Antibody variants against a fructose PTS transporter subunit IIA

The antibody Fv described here covered a mixed surface on fructose PTS transporter subunit IIA from Bacillota: a helix rich in glutamate and arginine, the phenylalanine just after it, a largely hydrophobic patch around a histidine, and a polar loop. All structures and binding outcomes came from computation, not measurement.

Target sequence: MIRKELVFVDEEVDSQSEAIEKLVHQAVQLQVIEDEESFLKAIYRREEEFSTAVGFGVAIPHGMSDTVREAFVGFMKPKHTILWGNEQKEVDLLFMIGVPESRKNVIHLKLISQISKNLMKQEFREKLLACKNNDEAFQYLEKINEDIAKELN

Starting Fv: VH: QVQLVQSGAEVKKPGASVKVSCKASGYTFTDQAMHWVRQAPGQGLEWMGYIDLLIGIASYHQNFKDRVTMTRDTSISTAYMELSRLRSDDTAVYYCARPDYEDEEVTAMSIWGQGTTVTVSS VL: DIVMSQSPSSLSASVGDRVTITCKSSQSLLSPKQGKNLLAWYQQKPGKSPKLLIYWASDRASGVPDRFSGSGSGTDFTLTISSLQPEDFATYYCQQRFSGVTFGQGTKLEIK

Predicted complex (target, then binder):
């Protein structure tokens, strides 16, 4: 679910849209998403309901779309804090979640819920903020992905 | 047919908790958020918060954040609102409500549950 | 919180009258990203759930009669009922969703 190529540490992005578009573009390059525009619409549709800035400097842009081939999680720690949503909240960690619309798999939704729970833990966020490069962040996130997969099997 | 069906009326004593359910049908449950709004007798509408049904994270109005918990069970398309340490002024009708979309843009809360009356009395 | 102030708190009118209800927000509700005012109007009858009338300040929800219209931008909004019908006697609420959700205190429309 978490892909190494969708993990970005100290990324040079200046805005919410730039951060979202970078992650979506990479997901298309990995063929996890078939159509970039369709998934961007799903992300922004969700964002327009309520900002996905969930507190503690965390944003969780997410969407469900039939253009998503398999569920994925992308990660970005921007180099500089960016402003998010109508409230212009400061964000320094973001997780993108994409889910296939045609999949009504209960295991799939449980996996996403557990990732979201971890983001609310201070220790988890502090470890991610301390990561110096993509590989370090991916290794930490892979441990959590393995724990989640083990619990679902 | 899109609808939200809430659990039945509750009578509680001060200090207790209440958990109201809201079952969705006629659409994909996780596509939309779920809002909770209450209305005390003779009073206006008061927004309590909302839950993102896909990721299961809630955002609460500051007046409720210490006493309210919003959850969901995606396997039965049901959202829950639990209010703890009840007081007499928590007597109200509690509604769940769902936003809608027009041309891929969110509009407003077009679908409401029937309401659940919660009475808090000694 | 964004404060939503409705005026008047109540009014009496006759069938066929034109009525105007105003709603003022403590800050602009215009979303630069959507180009929309994130303001809605609801109707509520006693013992019933609220019913959406207007979204984006001026767009009628499906099934809402033409006599209901919304206008305004930024901080000042108006709901107009051009010719009251017997079924229009209810309480009306404005609601913002620019930052969280806040309802106005309501305007009770009673038969004269």
């Amino acid at each position: 679910m978490i892909r190494k190529e969708l993990v970005f540490v100290d990324e040079e992005v200046d805005s919410q849209s730039e951060a979202i578009e970078k992650l979506v573009h990479q997901a298309v390059q990995l063929q996890v998403i078939e159509d970039e525009e369709s998934f961007l619409k799903a992300i922004y549709r969700r964002e327009e309901e309520f900002s996905t800035a969930v507190g503690f400097g965390v944003a969780i842009p997410h969407g469900m779309s039939d253009t998503v081939r398999e569920a994925f999680v992308g990660f970005m720690k921007p180099k500089h804090t960016i402003l998010w949503g109508n409230e212009q909240k400061e964000v320094d960690l973001l997780f993108m979640i994409g889910v296939p619309e045609s999949r009504k798999n209960v295991i799939h939704l449980k996996l996403i819920s557990q990732i979201s729970k971890n983001l609310m833990k201070q220790e988890f966020r502090e470890k991610l903020l301390a990561c110096k490069n993509n590989d370090e962040a991916f290794q930490y996130l892979e441990k959590i992905n393995e724990d989640i997969a083990k619990e679902l099997n | 047919q899109v609808q939200l069906v809430q659990s039945g009326a509750e009578v509680k004593k001060p200090g207790a908790s209440v958990k109201v359910s809201c079952k969705a049908s006629g659409y994909t449950f996780t596509d939309q958020a779920m809002h909770w709004v209450r209305q005390a007798p003779g009073q206006g509408l008061e927004w309590m918060g909302y839950i993102d049904l896909l990721i299961g994270i809630a955002s609460y109005h500051q007046n409720f954040k210490d006493r309210v918990t919003m959850t969901r069970d995606t396997s039965i398309s049901t959202a829950y609102m639990e209010l703890s340490r009840l007081r007499s002024d928590d007597t109200a009708v509690y509604y769940c409500a769902r936003p809608d979309y027009e041309d891929e843009e969110v509009t407003a809360m077009s679908i409401w549950g029937q309401g659940t009356t919660v009475t808090v009395s000694s | 919180d964004i404060v939503m102030s409705q005026s008047p708190s109540s009014l009496s009118a006759s069938v066929g009258d034109r009525v105007t209800i105003t709603c003022k927000s403590s800050q602009s509700l215009l979303s630069p990203k959507q180009g929309k005012n994130l303001l809605a109007w609801y109707q509520q009858k006693p013992g019933k759930s609220p019913k959406l009338l207007i979204y984006w300040a001026s767009d009628r929800a499906s099934g809402v009669p033409d006599r209901f219209s919304g206008s305004g931008s930024g901080t000042d909004f108006t709901l107009t009922i051009s010719s009251l019908q017997p079924e229009d006697f209810a309480t009306y609420y404005c609601q913002q969703r620019f930052s969280g959700v806040t309802f106005g205190q309501g305007t009770k429309l009673e038969i004269k």

The prefixes H: and L: mark the binder's heavy and light chains, target residues have no prefix, and numbering is sequential along each chain. Each trial was made on, and compared with, the best design up to that point, called the template.

1. H:I57→Q left predicted binding essentially unchanged. In CDR-H2, the isoleucine had rested against V54, S116 and M120, whereas glutamine kept only V54. A new contact between H:L54 and M64 may have offset the loss. The edit was not kept.

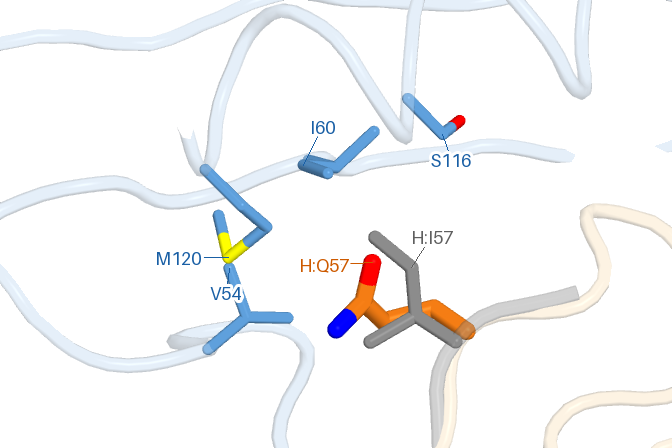
H:I57→Q near V54, I60, S116 and M120, with the old side chain gray, the new one orange and target residues blue. In every panel, a dashed line is a polar contact in that particular model; the text goes by what most predictions agree on, which may be fewer bonds.

2. L:Q34→Y made little difference to the calculation, and the template stood. Tyrosine preserved this CDR-L1 position's contact with E48 and added a hydrogen bond to the Y44 backbone. L:R97 gained a salt bridge to E48, but H:E105 came near the same glutamate, so attraction and repulsion may have cancelled.

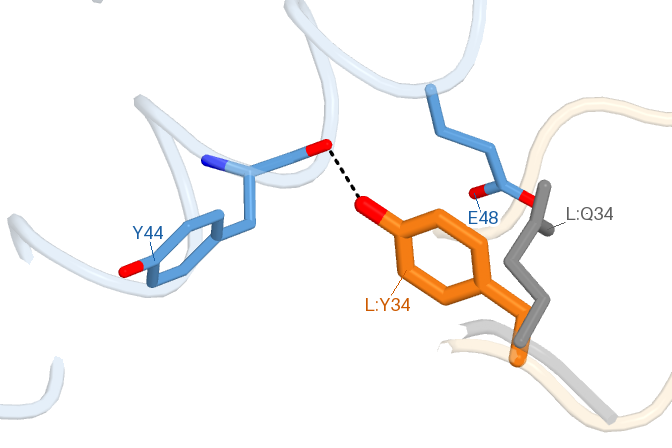
L:Q34→Y beside Y44 and E48.

3. H:Q32→S was predicted to improve binding and entered the template. The CDR-H1 glutamine had only grazed R45 and E49, while the shorter serine hydrogen-bonded to E49. In CDR-H3, H:E104 gained a salt bridge to K41 and a backbone hydrogen bond to R45, and H:T107 met E48, although H:V106 left E49. A small hydroxyl side chain probably let both loops settle against the charged helix.

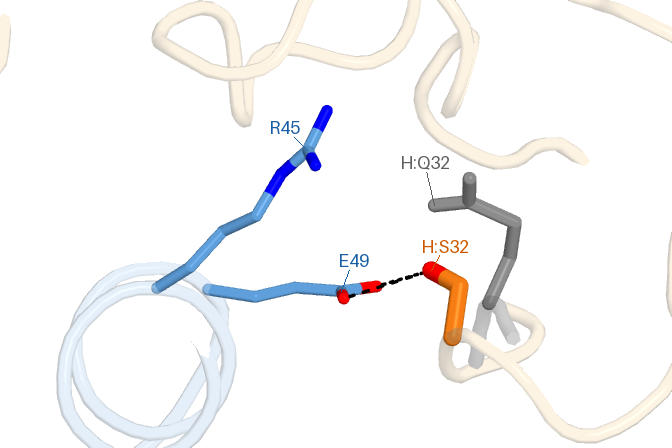
H:Q32→S beside R45 and E49.

4. H:I57→R/H:Y101→W was strongly disfavored by the calculation and discarded. The isoleucine had covered V54, S116 and M120, and the CDR-H3 tyrosine had lain against R45. The variant could not be placed reliably on the target, so there were no new contacts to interpret. Either bulkier side chain might have fitted poorly, but their effects could not be separated.

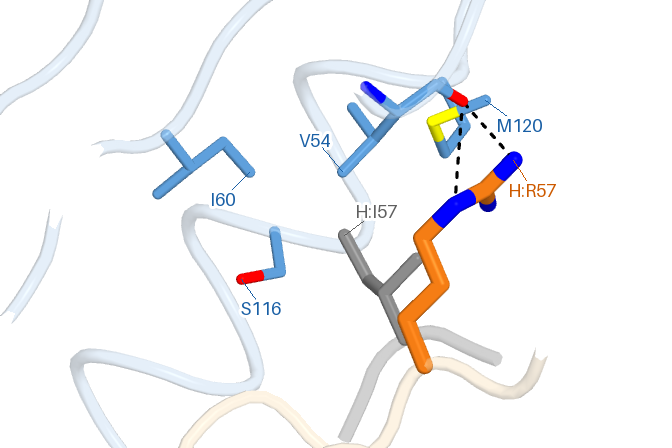
H:I57→R with V54, I60, S116 and M120.

5. L:S31→D was expected to reduce affinity sharply and was dropped. Both serine and aspartate made only marginal contact with N86 from CDR-L1. Elsewhere, the hydrogen bonds from H:S32 to E49 and H:E104 to R45 disappeared as other contacts formed. Added negative charge may have been unwelcome on a surface bearing E48 and E87, though no direct repulsion appeared among the contacts.

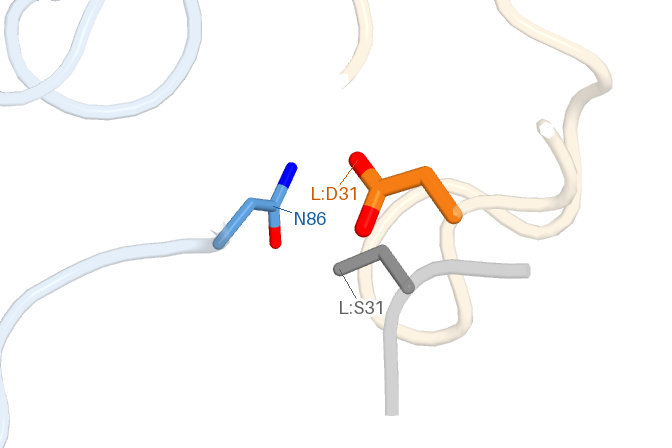
L:S31→D next to N86.

6. With L:R97→K, predicted binding stayed about level, and the template kept arginine. That CDR-L3 residue had hydrogen-bonded to the E48 backbone, whereas lysine merely brushed E48 and E49. The bond therefore seemed dispensable, at least with the positive charge preserved.

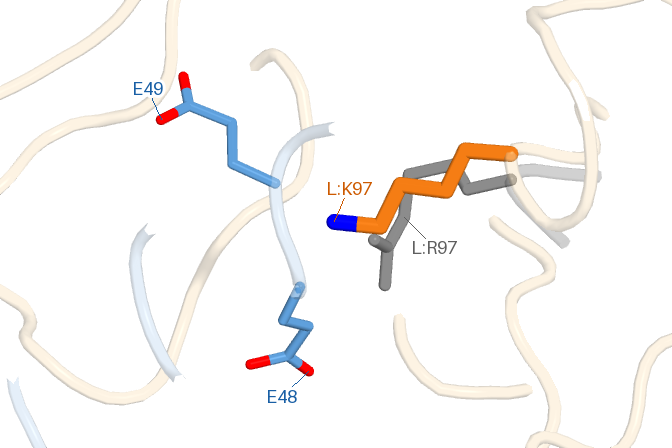
L:R97→K near E48 and E49.

7. L:Q34→K was predicted to impair binding and was set aside. Lysine lay against E48 as glutamine had, forming no salt bridge despite its opposite charge. The H:S32 bond to E49, the H:E104 bond to R45 and the H:I57 contact with M120 were lost, perhaps outweighing the heavy chain's new contacts with E49 and M64.

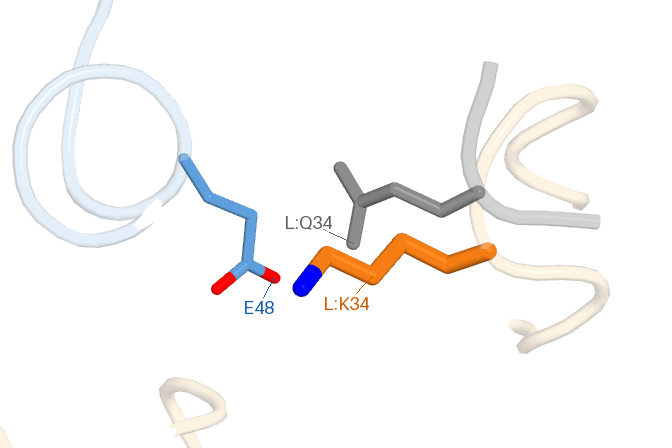
L:Q34→K beside E48.

8. L:F98→V greatly reduced predicted binding, so phenylalanine stayed. It had leaned on N86 from CDR-L3 and made a backbone hydrogen bond to it, while valine scarcely reached N86 or E87. H:T107 also lost its packing with E48 and E49, and contacts around F50 shifted. Valine has the same backbone groups, which suggests that the large ring had held the loop in position for bonding.

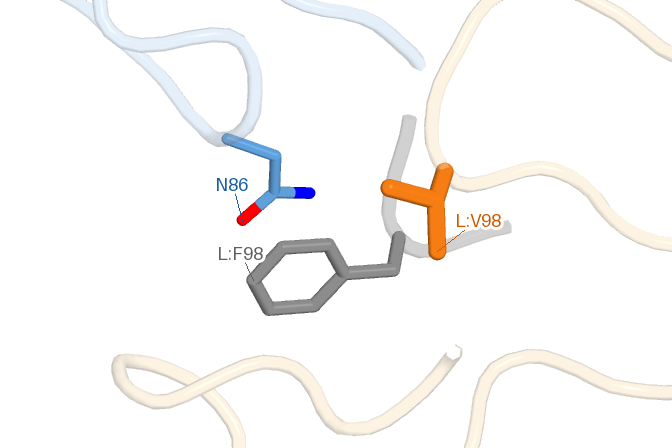
L:F98→V next to N86.

9. H:D31→S/H:G56→D was favored by the calculation, and both edits were carried forward. In CDR-H1, serine only skimmed M64, as aspartate had, but it removed a negative charge that lay near E101 in the starting model. In CDR-H2, glycine had lacked a stable partner, whereas aspartate hydrogen-bonded to S113. Hydrogen bonds involving backbone also linked H:I55 to S116, H:D100 to R45 and H:Y101 to M64, while the H:S32 bond to E49 and the H:E104 salt bridge lapsed. Charge relief and the new bonds were both plausible contributors, and neither edit could be credited alone.

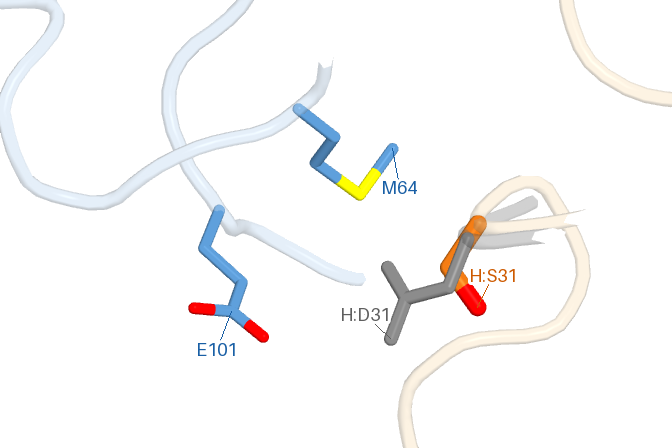
H:D31→S near M64 and E101.

10. H:A33→G was expected to enhance affinity and joined the template. This CDR-H1 position made a backbone hydrogen bond to E49 both before and after. The gains were at H:Y50, which now pressed against R46 and E49 and hydrogen-bonded to the latter, although H:I55 lost its bond to S116. Removing a methyl group may have made room for the tyrosine to approach the helix.

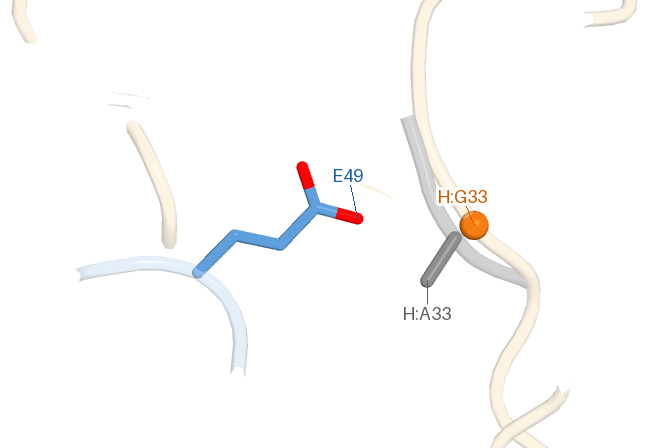
H:A33→G beside E49.

11. L:K33→L was neither clearly favored nor disfavored by the calculation and was not adopted. Leucine retained the CDR-L1 lysine's contact with Y44 and also reached E47, while H:I55 regained its bond to S116. Either side chain could apparently supply a hydrocarbon surface for Y44, and the extra contacts brought no evident benefit.

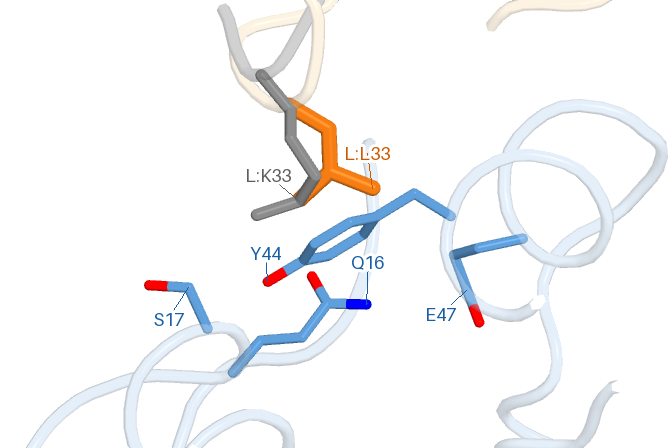
L:K33→L among Q16, S17, Y44 and E47.

12. After H:T30→H/L:L38→H, predicted binding was much the same, and the template stood. In CDR-H1, histidine touched target L109 as threonine had. In CDR-L1, histidine largely gave up the leucine's contact with E48. New packing at M64 and K117 may have balanced the loss of the H:Y101 contact with R45 and the H:T107 hydrogen bond to E48.

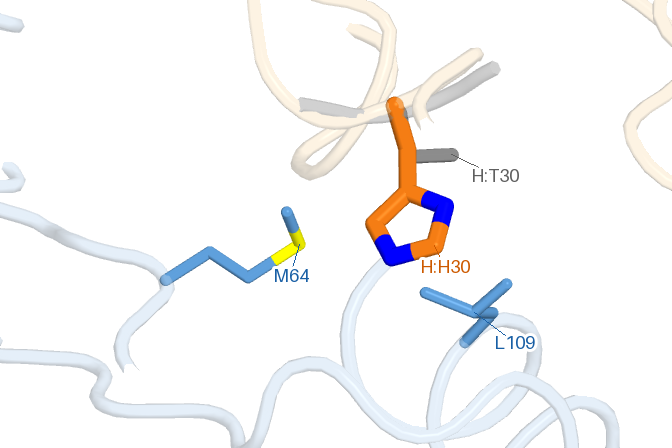
H:T30→H near target residues M64 and L109.

13. H:I55→T/L:Q34→K had no clear effect on predicted binding, and neither edit was kept. In CDR-H2, threonine traded the isoleucine's contacts with I60 and H62 for one with S116. L:Q34 by now only grazed Y44 and E48, and lysine remained at the fringe of E48. The same lysine had been disfavored in trial 7, so either the altered template or the accompanying threonine may have masked its cost.

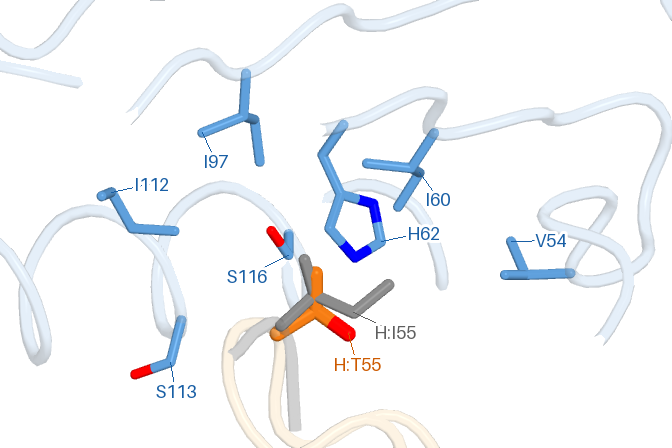
H:I55→T amid target residues including I60, H62 and S116.

14. H:D100→Y was expected neither to help nor to hurt, and aspartate was retained. Its backbone hydrogen bond from CDR-H3 to R45 vanished, and tyrosine found no lasting partner. H:Y101 and H:D103 also lost hydrogen bonds, while new packing appeared at F50 and S113. The contacts did not readily explain why these losses were tolerated.

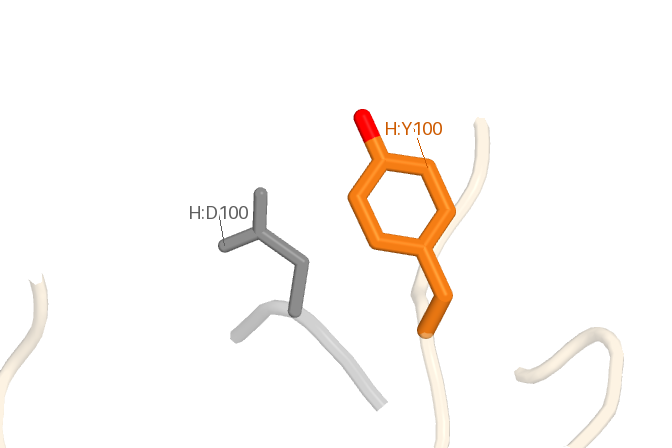
H:D100→Y, with no target residue close enough to be drawn.

The best design overall was the template from trial 10, carrying H:D31→S/H:Q32→S/H:A33→G/H:G56→D. It was predicted to bind far better than the start, and its interface was modelled with confidence.

Final Fv: VH: QVQLVQSGAEVKKPGASVKVSCKASGYTFTSSGMHWVRQAPGQGLEWMGYIDLLIDIASYHQNFKDRVTMTRDTSISTAYMELSRLRSDDTAVYYCARPDYEDEEVTAMSIWGQGTTVTVSS VL: DIVMSQSPSSLSASVGDRVTITCKSSQSLLSPKQGKNLLAWYQQKPGKSPKLLIYWASDRASGVPDRFSGSGSGTDFTLTISSLQPEDFATYYCQQRFSGVTFGQGTKLEIK

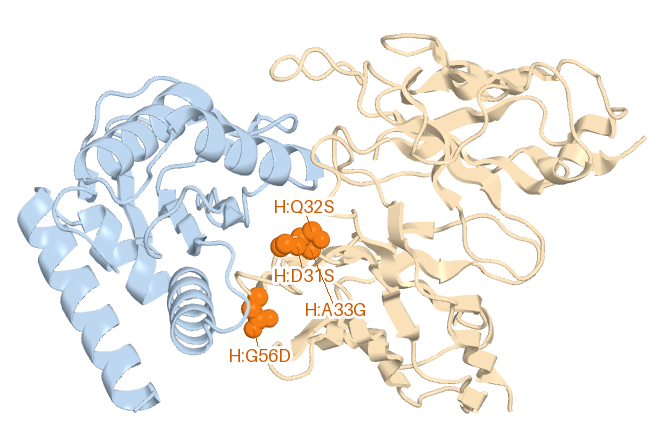
The whole final complex, with the target pale blue, the binder pale orange and side chains that differ from the start as orange spheres.

Against this target, the predictions favored small CDR-H1 residues facing the charged helix, namely H:S32 and H:G33 near E49, along with the pairing of a neutral H:S31 and an H:D56 that bonded to S113. The helix was held by the ring and hydroxyl of H:Y50, by acidic H:D52 and H:E104 opposite R46 and K41, and by hydrogen bonds from H:T107 and L:W56 to E48. Aliphatic H:L54, H:I55 and H:I57 covered the patch around H62, though variants with neutral polar residues at the latter two were tolerated. Aromatic L:F98 and polar L:S99 engaged N86 and E87.

The predictions argued against shrinking L:F98 to valine, placing aspartate at L:S31, or combining arginine at H:I57 with tryptophan at H:Y101, and less consistently against lysine at L:Q34. Extra contacts from CDR-L1 brought no predicted gain, whereas every favored edit lay in CDR-H1 or CDR-H2.